Side-chain changes in an antibody Fv modelled against a Fluviispira J domain-containing protein

A tryptophan, with an arginine and a lysine nearby, marked the largely helical site on the target, a J domain-containing protein from Fluviispira. The binder was an antibody Fv. All structures and effects on binding described here were computed predictions, and none was measured.

Target sequence: MCSHFSDDDSFDERRIELEKKKQKKLEKQLRLKQKAELIQELQKIREHNTNCHHNFNLCLENSNKYPRGTLKWALEFLSAQADTDQEFLRKIYLERAQLWHPDKNNDKNHLAMQYLNEAWQIVKKNR

Starting Fv sequences: VH: EVKLEESGGGLVQPGGSMKLSCVASGFDFDIYDMNWVRQSPEKGLEWVAEILTKSLNYGTHYAESVKGRFTISRDDSKSSVYLQMNNLRPEDTGIYYCTRVEFDALAYWGQGTLVTVSA VL: DIVLTQSPASLAVSLGQRATISCRASESLPEGEYYYVNWFQQKPGQPPKLLIYSNDYLLSGVPARFSGSGSGTDFSLNIHPMEEDDIAMYFCQQEYNDVWTFGGGTKLEIK

Residues were numbered sequentially along each chain, without an antibody numbering scheme. In the starting model, heavy-chain CDR-H3 lay against target Trp120 and its surroundings, the CDR-L2 region covered target Leu94 and Gln98, and acidic residues from both chains met target Lys124 and Lys125. Each mutant was compared with its parent, the best design up to that point.

(1) The heavy-chain Asp104Gly mutant, modelled with the target, was seemingly a far weaker binder. In the parent, this CDR-H3 aspartate formed salt bridges with target Arg90 and Lys124, hydrogen-bonded to Trp120 and packed against all three. Glycine has no side chain to offer these partners, and the mutant could not be placed reliably on the target. A carboxylate between two positive charges probably anchored the loop. The parent was kept.

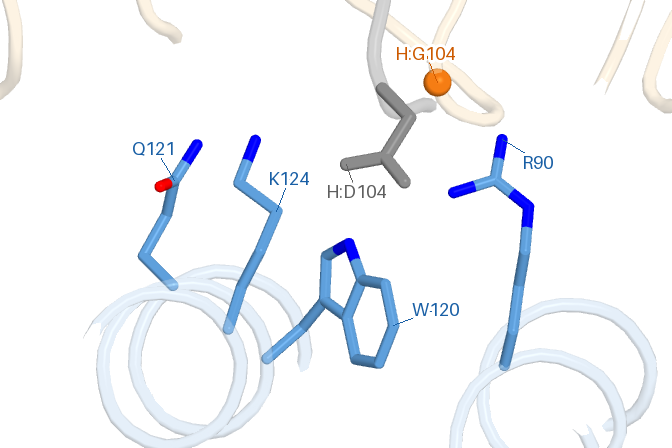
Heavy-chain Asp104Gly beside target Arg90, Trp120, Gln121 and Lys124, with the old side chain in gray, the new in orange and target residues in blue. The close-ups each come from a single predicted structure, whose polar contacts are dashed; the text goes by what most predictions agree on, which may be fewer bonds.

(2) Heavy-chain Ser55Arg + light-chain Tyr53Arg + light-chain Ser60Val was predicted to hurt binding severely. Ser55 in CDR-H2 had rested against target Gly69 and Ile122, the framework residue Tyr53 against target Leu94, and Ser60 in CDR-L2 against target Asp103. No dependable complex emerged. Long, charged arginines may have suited the two nonpolar contacts poorly, but the three changes could not be separated, and none was retained.

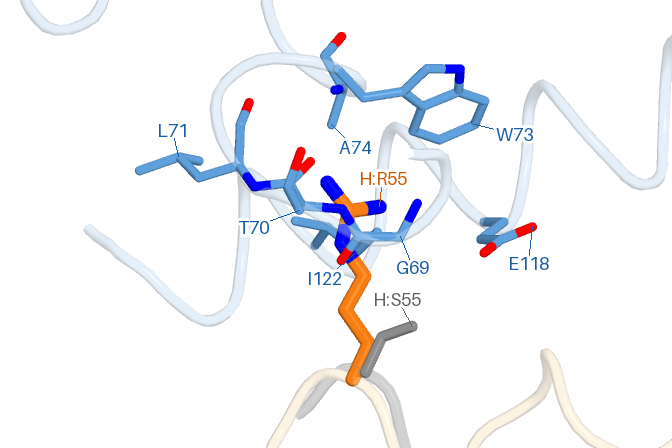
Heavy-chain Ser55Arg, superposed on the parent's pose, near target Gly69, Glu118 and Ile122.

(3) The Fv carrying heavy-chain Phe27Leu + light-chain Tyr53Lys + light-chain Tyr57His fell far short of the parent in predicted binding. Phe27 in CDR-H1 had only grazed target Gln114, whereas both tyrosines lay against target Leu94, and Tyr57 also against Gln98. The mutant's position was uncertain. Replacing two broad rings with a flexible cation and a smaller, more polar ring plausibly uncovered the leucine, although the heavy-chain change may also have contributed. The parent was unchanged.

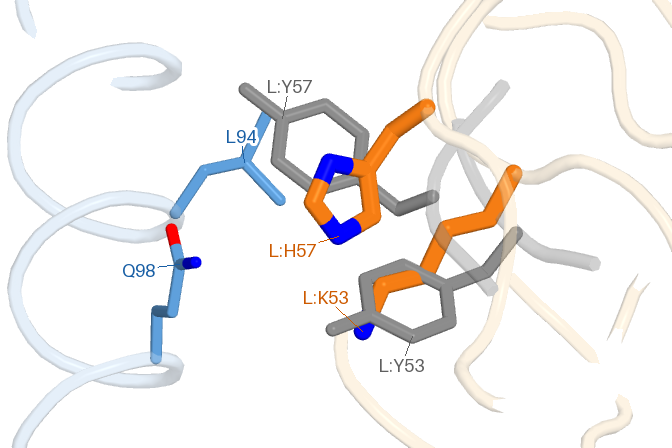
Light-chain Tyr57His and Tyr53Lys beside target Leu94 and Gln98.

(4) With heavy-chain Tyr108Pro + light-chain Ser60Tyr in place, the Fv was predicted to outbind the parent. Position 108 in CDR-H3 made no consistent target contact as either residue. At light-chain position 60, serine had reached only target Asp103, while tyrosine spanned His101, Asp103 and Lys104, suggesting that a broad ring suited this target loop. Elsewhere, heavy-chain Asp28 gained a backbone hydrogen bond to target Gln114, and heavy-chain Asp104 a hydrogen bond to target Gln121. Packing was lost between that aspartate and target Lys124, and between heavy-chain Leu56 and target Ile122. Both changes were carried forward, their separate shares unresolved by this mutant.

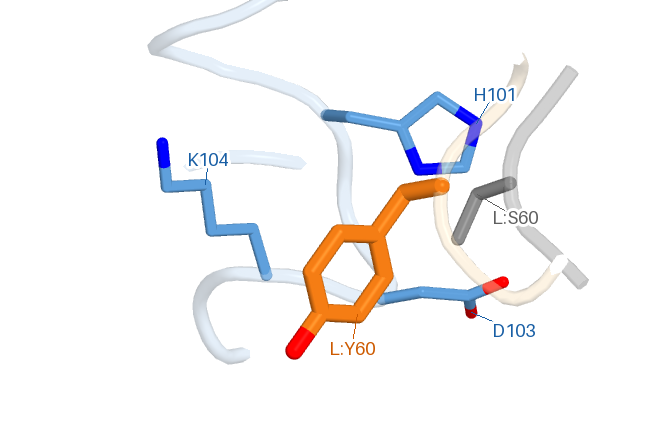
Light-chain Ser60Tyr beside target His101, Asp103 and Lys104.

(5) For modelled binding, heavy-chain Val101Tyr was strongly detrimental. The CDR-H3 valine had engaged target Asn117 through a backbone hydrogen bond, which tyrosine could in principle also make, yet the mutant found no reliable pose. The parent's contacts did not explain this, though the tyrosine side chain, with its polar tip, may have fitted badly here. Valine stayed.

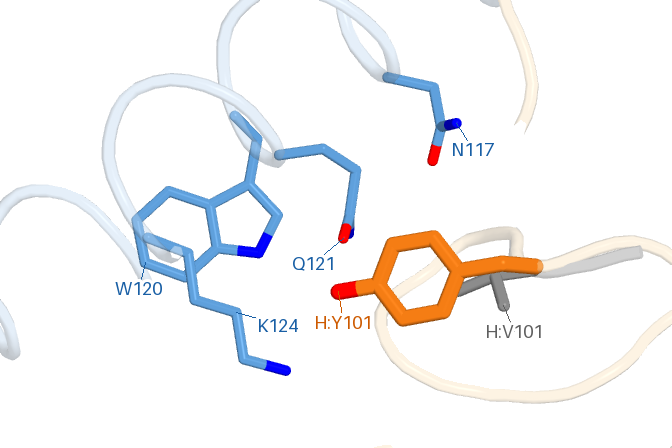
Heavy-chain Val101Tyr, superposed on the parent's pose, near target Asn117, Trp120, Gln121 and Lys124.

(6) The computed consequence of heavy-chain Asp104Gly, now made in the newer parent, was greatly weakened binding. Here the aspartate held salt bridges to target Arg90 and Lys124 and hydrogen bonds to Trp120 and Gln121. Without it, the complex was again ill defined, so the added light-chain contacts apparently could not compensate. Aspartate was retained.

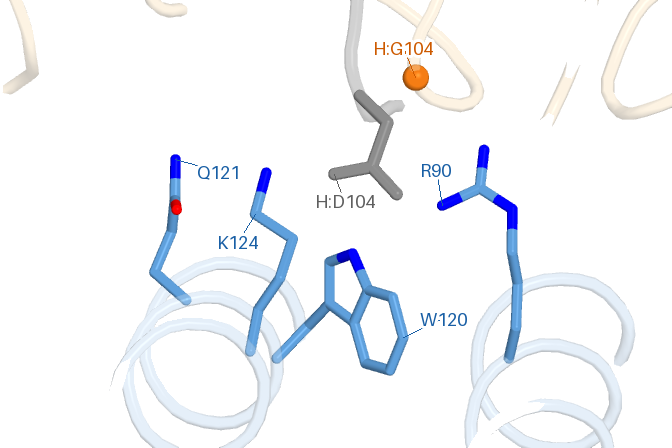
Heavy-chain Asp104Gly beside target Arg90, Trp120, Gln121 and Lys124.

(7) The heavy-chain Phe103Tyr mutant was seemingly a stronger binder in the modelled complex. Like phenylalanine, the CDR-H3 tyrosine made a backbone hydrogen bond to target Tyr93 and packed against Ala97 and Met113, but it no longer packed against target His101. The ring thus kept its nonpolar partners, while the hydroxyl made no evident new bond, leaving the gain unexplained. This mutant became the parent.

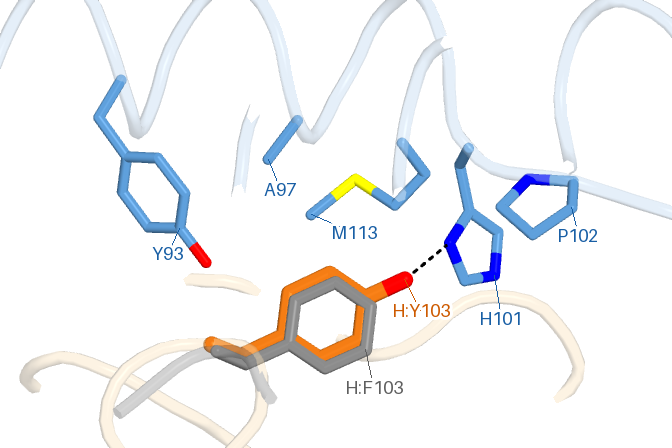
Heavy-chain Phe103Tyr among target Tyr93, Ala97, His101, Pro102 and Met113.

(8) Heavy-chain Val101Phe + light-chain Tyr53Thr was predicted to help binding. Phe101 kept the backbone hydrogen bond to target Asn117 and added packing against Trp120 and Gln121. Heavy-chain Ile31 and Asp33 gained backbone hydrogen bonds to target Gln121, while heavy-chain Asp104 lost its bond to that residue. Thr53 only brushed target Leu94 and lacked the hydrogen bond that tyrosine had by then formed with Gln98; light-chain Tyr36 and Ser54 also lost packing. The contacts pointed to phenylalanine as the likelier source of the gain, though it was not tested alone. The earlier result with tyrosine at position 101 might therefore have reflected its hydroxyl, or the different parent, more than ring size. Both changes were adopted.

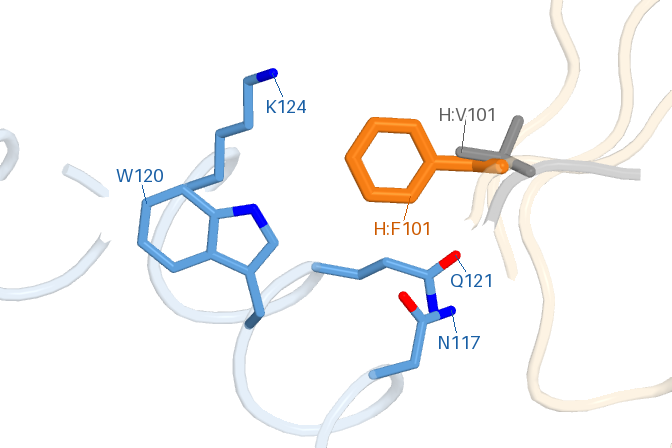
Heavy-chain Val101Phe beside target Asn117, Trp120, Gln121 and Lys124.

(9) The Fv carrying heavy-chain Asp28Arg greatly underperformed the parent in predicted binding. The CDR-H1 aspartate had made only a backbone hydrogen bond to target Gln114, which did not account for the mutant's lack of a settled pose. Reversing the charge near target Arg68 may have introduced repulsion. The change was discarded.

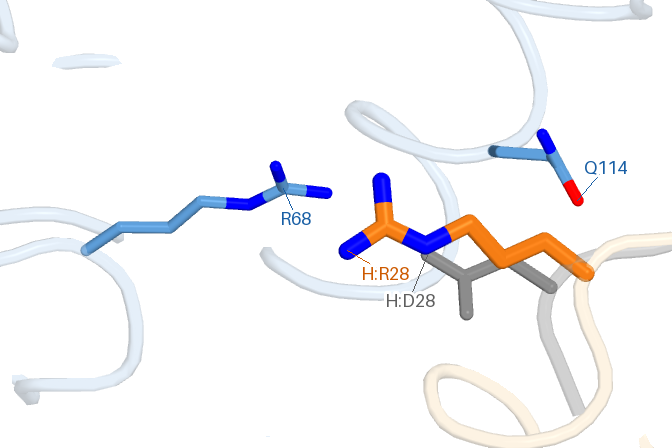
Heavy-chain Asp28Arg, superposed on the parent's pose, near target Arg68 and Gln114.

(10) With heavy-chain Leu56Trp + light-chain Tyr57Trp + light-chain Glu95Tyr in place, the Fv was predicted to bind far less well. Leu56 in CDR-H2 had nestled against target Gln121, Ile122 and Lys125. Tyr57 had packed against target Leu94 and Gln98 and hydrogen-bonded to their backbone, and Glu95 in CDR-L3 had formed a salt bridge with target Lys124. The mutant could not be docked with confidence. Crowding by either tryptophan or loss of the charge pair could have been responsible. The parent stood.

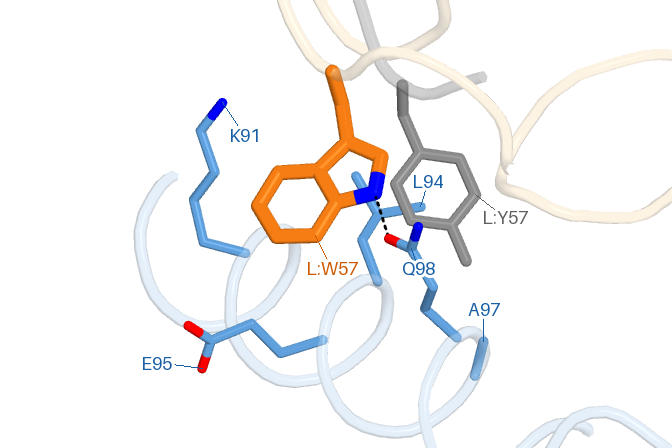
Light-chain Tyr57Trp near target Lys91, Leu94, Glu95, Ala97 and Gln98.

(11) As far as computed binding went, heavy-chain Asp33Tyr + light-chain Ser54Thr was highly detrimental. Asp33 in CDR-H1 had packed against target Gln121 and made a backbone hydrogen bond to it, whereas tyrosine only skimmed Asn117, Glu118 and Gln121. Thr54 in CDR-L2 packed against and hydrogen-bonded to target Arg90, which serine had scarcely reached. However, the whole Fv shifted. Heavy-chain Asp28 and Ile31 lost their backbone hydrogen bonds to target Gln114 and Gln121, and heavy-chain Ser55 found new partners in target Gln114 and Glu118. The new contacts seemingly did not repay the displacement of CDR-H1, and neither change was kept.

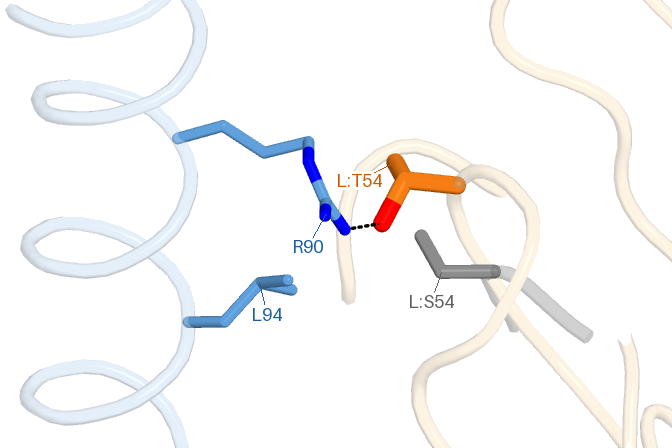
Light-chain Ser54Thr beside target Arg90 and Leu94.

(12) The predicted consequence of light-chain Tyr60Ser was much weaker binding. Restoring the starting serine removed the ring that had covered target His101, Asp103 and Lys104, and no trustworthy pose remained. This single change showed that the parent's predicted binding depended on the tyrosine, probably for its broad contact with the loop, and supported its role in mutant 4. Tyrosine was retained.

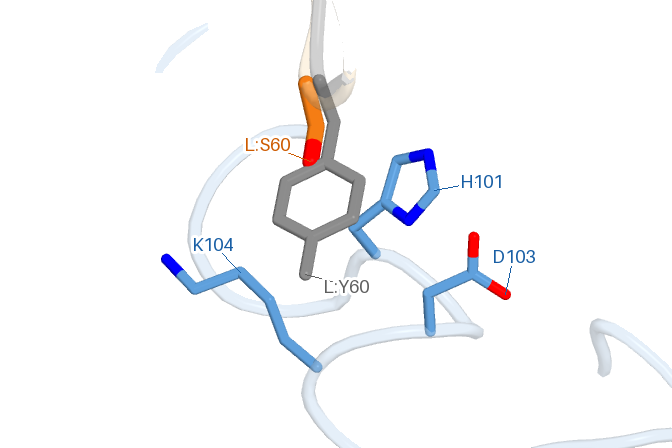
Light-chain Tyr60Ser, superposed on the parent's pose, near target His101, Asp103 and Lys104.

(13) The heavy-chain Asp33Leu + light-chain Thr53Tyr + light-chain Tyr60Trp mutant was seemingly a stronger binder when modelled with the target. Leu33 preserved the contacts with target Gln121 and also packed against Lys125, suggesting that a medium aliphatic side chain fitted where tyrosine may not have. The restored Tyr53 again lay against target Leu94 and hydrogen-bonded to Gln98, and Trp60 covered the same three loop residues as tyrosine had. Heavy-chain Phe101 now reached target Lys124, and light-chain Tyr36 and Ser54 recovered their packing. In exchange, light-chain Tyr57 lost its hydrogen bonds to the target backbone, and heavy-chain Leu56 its contact with target Gln121. All three changes were carried forward, with none individually credited.

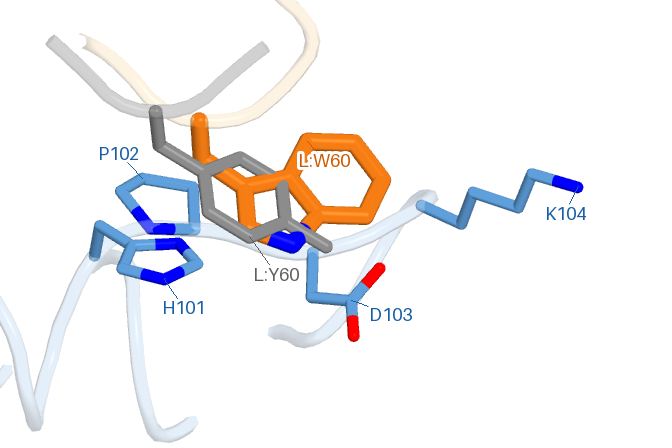
Light-chain Tyr60Trp beside target His101, Pro102, Asp103 and Lys104.

(14) Light-chain Tyr36Trp + Tyr57Arg + Leu58Gly was predicted to hurt binding greatly. Trp36 in CDR-L1 kept tyrosine's hydrogen bond to target Glu87 and its packing against Arg90, but no longer packed against Glu87. Arg57 contacted target Leu94 and hydrogen-bonded to its backbone, but gave up Gln98. Position 58 was marginal to the interface as either residue. These modest losses did not fully explain so large a decline; glycine might also have loosened CDR-L2. The parent was kept.

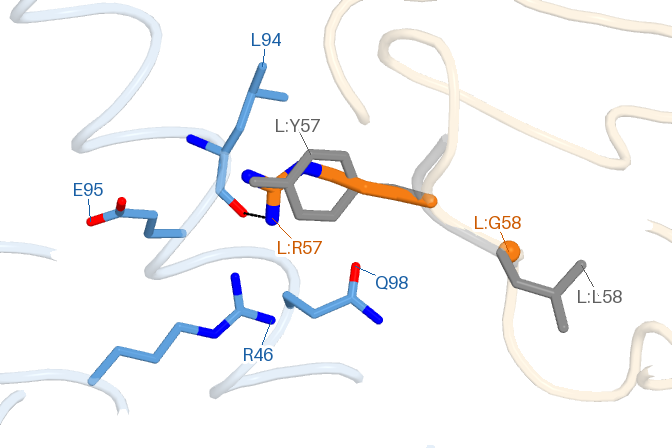
Light-chain Tyr57Arg and Leu58Gly near target Arg46, Leu94, Glu95 and Gln98, with the parent superposed on the mutant's pose.

(15) The Fv carrying heavy-chain Asp104Tyr + light-chain Tyr34Trp fell far below the parent in predicted binding. Asp104 had bridged target Arg90 and Lys124, hydrogen-bonded to Trp120 and made a backbone hydrogen bond to Tyr93, while Tyr34 in CDR-L1 had rested against target Glu87. The mutant had no well-defined pose. As with glycine, loss of the carboxylate was the likeliest cause, although the tryptophan's effect was not isolated. Both changes were rejected.

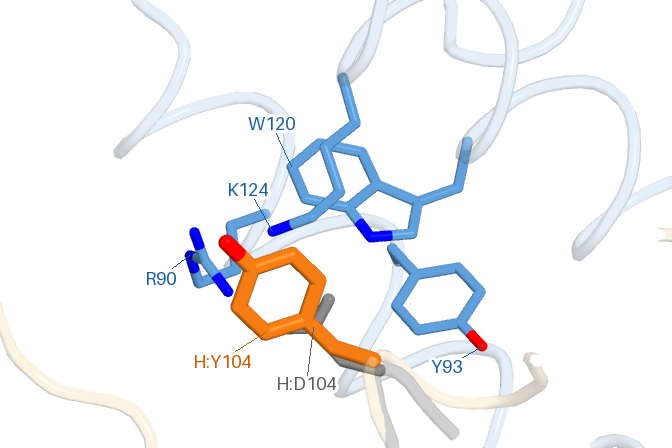
Heavy-chain Asp104Tyr, superposed on the parent's pose, near target Arg90, Tyr93, Trp120 and Lys124.

Mutant 13 was the best design overall, with a confidently modelled interface and far better predicted binding than the starting Fv. Its net changes were heavy-chain Asp33Leu + Val101Phe + Phe103Tyr + Tyr108Pro and light-chain Ser60Trp.

Final Fv sequences: VH: EVKLEESGGGLVQPGGSMKLSCVASGFDFDIYLMNWVRQSPEKGLEWVAEILTKSLNYGTHYAESVKGRFTISRDDSKSSVYLQMNNLRPEDTGIYYCTRFEYDALAPWGQGTLVTVSA VL: DIVLTQSPASLAVSLGQRATISCRASESLPEGEYYYVNWFQQKPGQPPKLLIYSNDYLLWGVPARFSGSGSGTDFSLNIHPMEEDDIAMYFCQQEYNDVWTFGGGTKLEIK

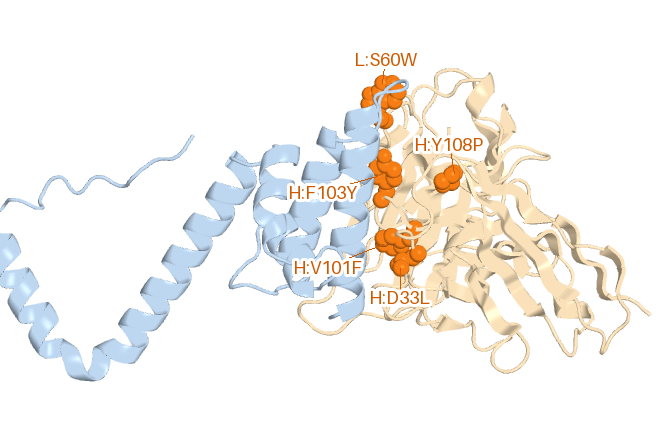
The final complex, with the target in pale blue, the Fv in pale orange and side chains that differ from the start as orange spheres.

The predictions favored an interface built on an aspartate at heavy-chain 104, paired with target Arg90 and Lys124 and bonded to Trp120. Around it they favored heavy-chain tyrosine at 103 against target Ala97 and Met113 and, on evidence from combined changes, phenylalanine at 101 against target Trp120 and leucine at 33 against target Gln121 and Lys125. On the light chain, they favored a large aromatic residue at 60 over the target loop from His101 to Lys104, and tyrosines at 53 and 57 over target Leu94 and Gln98, although threonine was tolerated at 53. Heavy-chain Glu50 and light-chain Glu95 and Asp98 supplied further negative charge for target Lys124, Lys125 and Arg127, but were never tested singly.

The predictions most clearly disfavored removing the carboxylate at heavy-chain 104, placing arginine at heavy-chain 28 or tyrosine at heavy-chain 101, and shrinking the light-chain 60 ring back to serine. With less certainty, because other changes accompanied them, they also disfavored positive charges at light-chain 53, any tested replacement of light-chain Tyr57, and tyrosine at heavy-chain 33.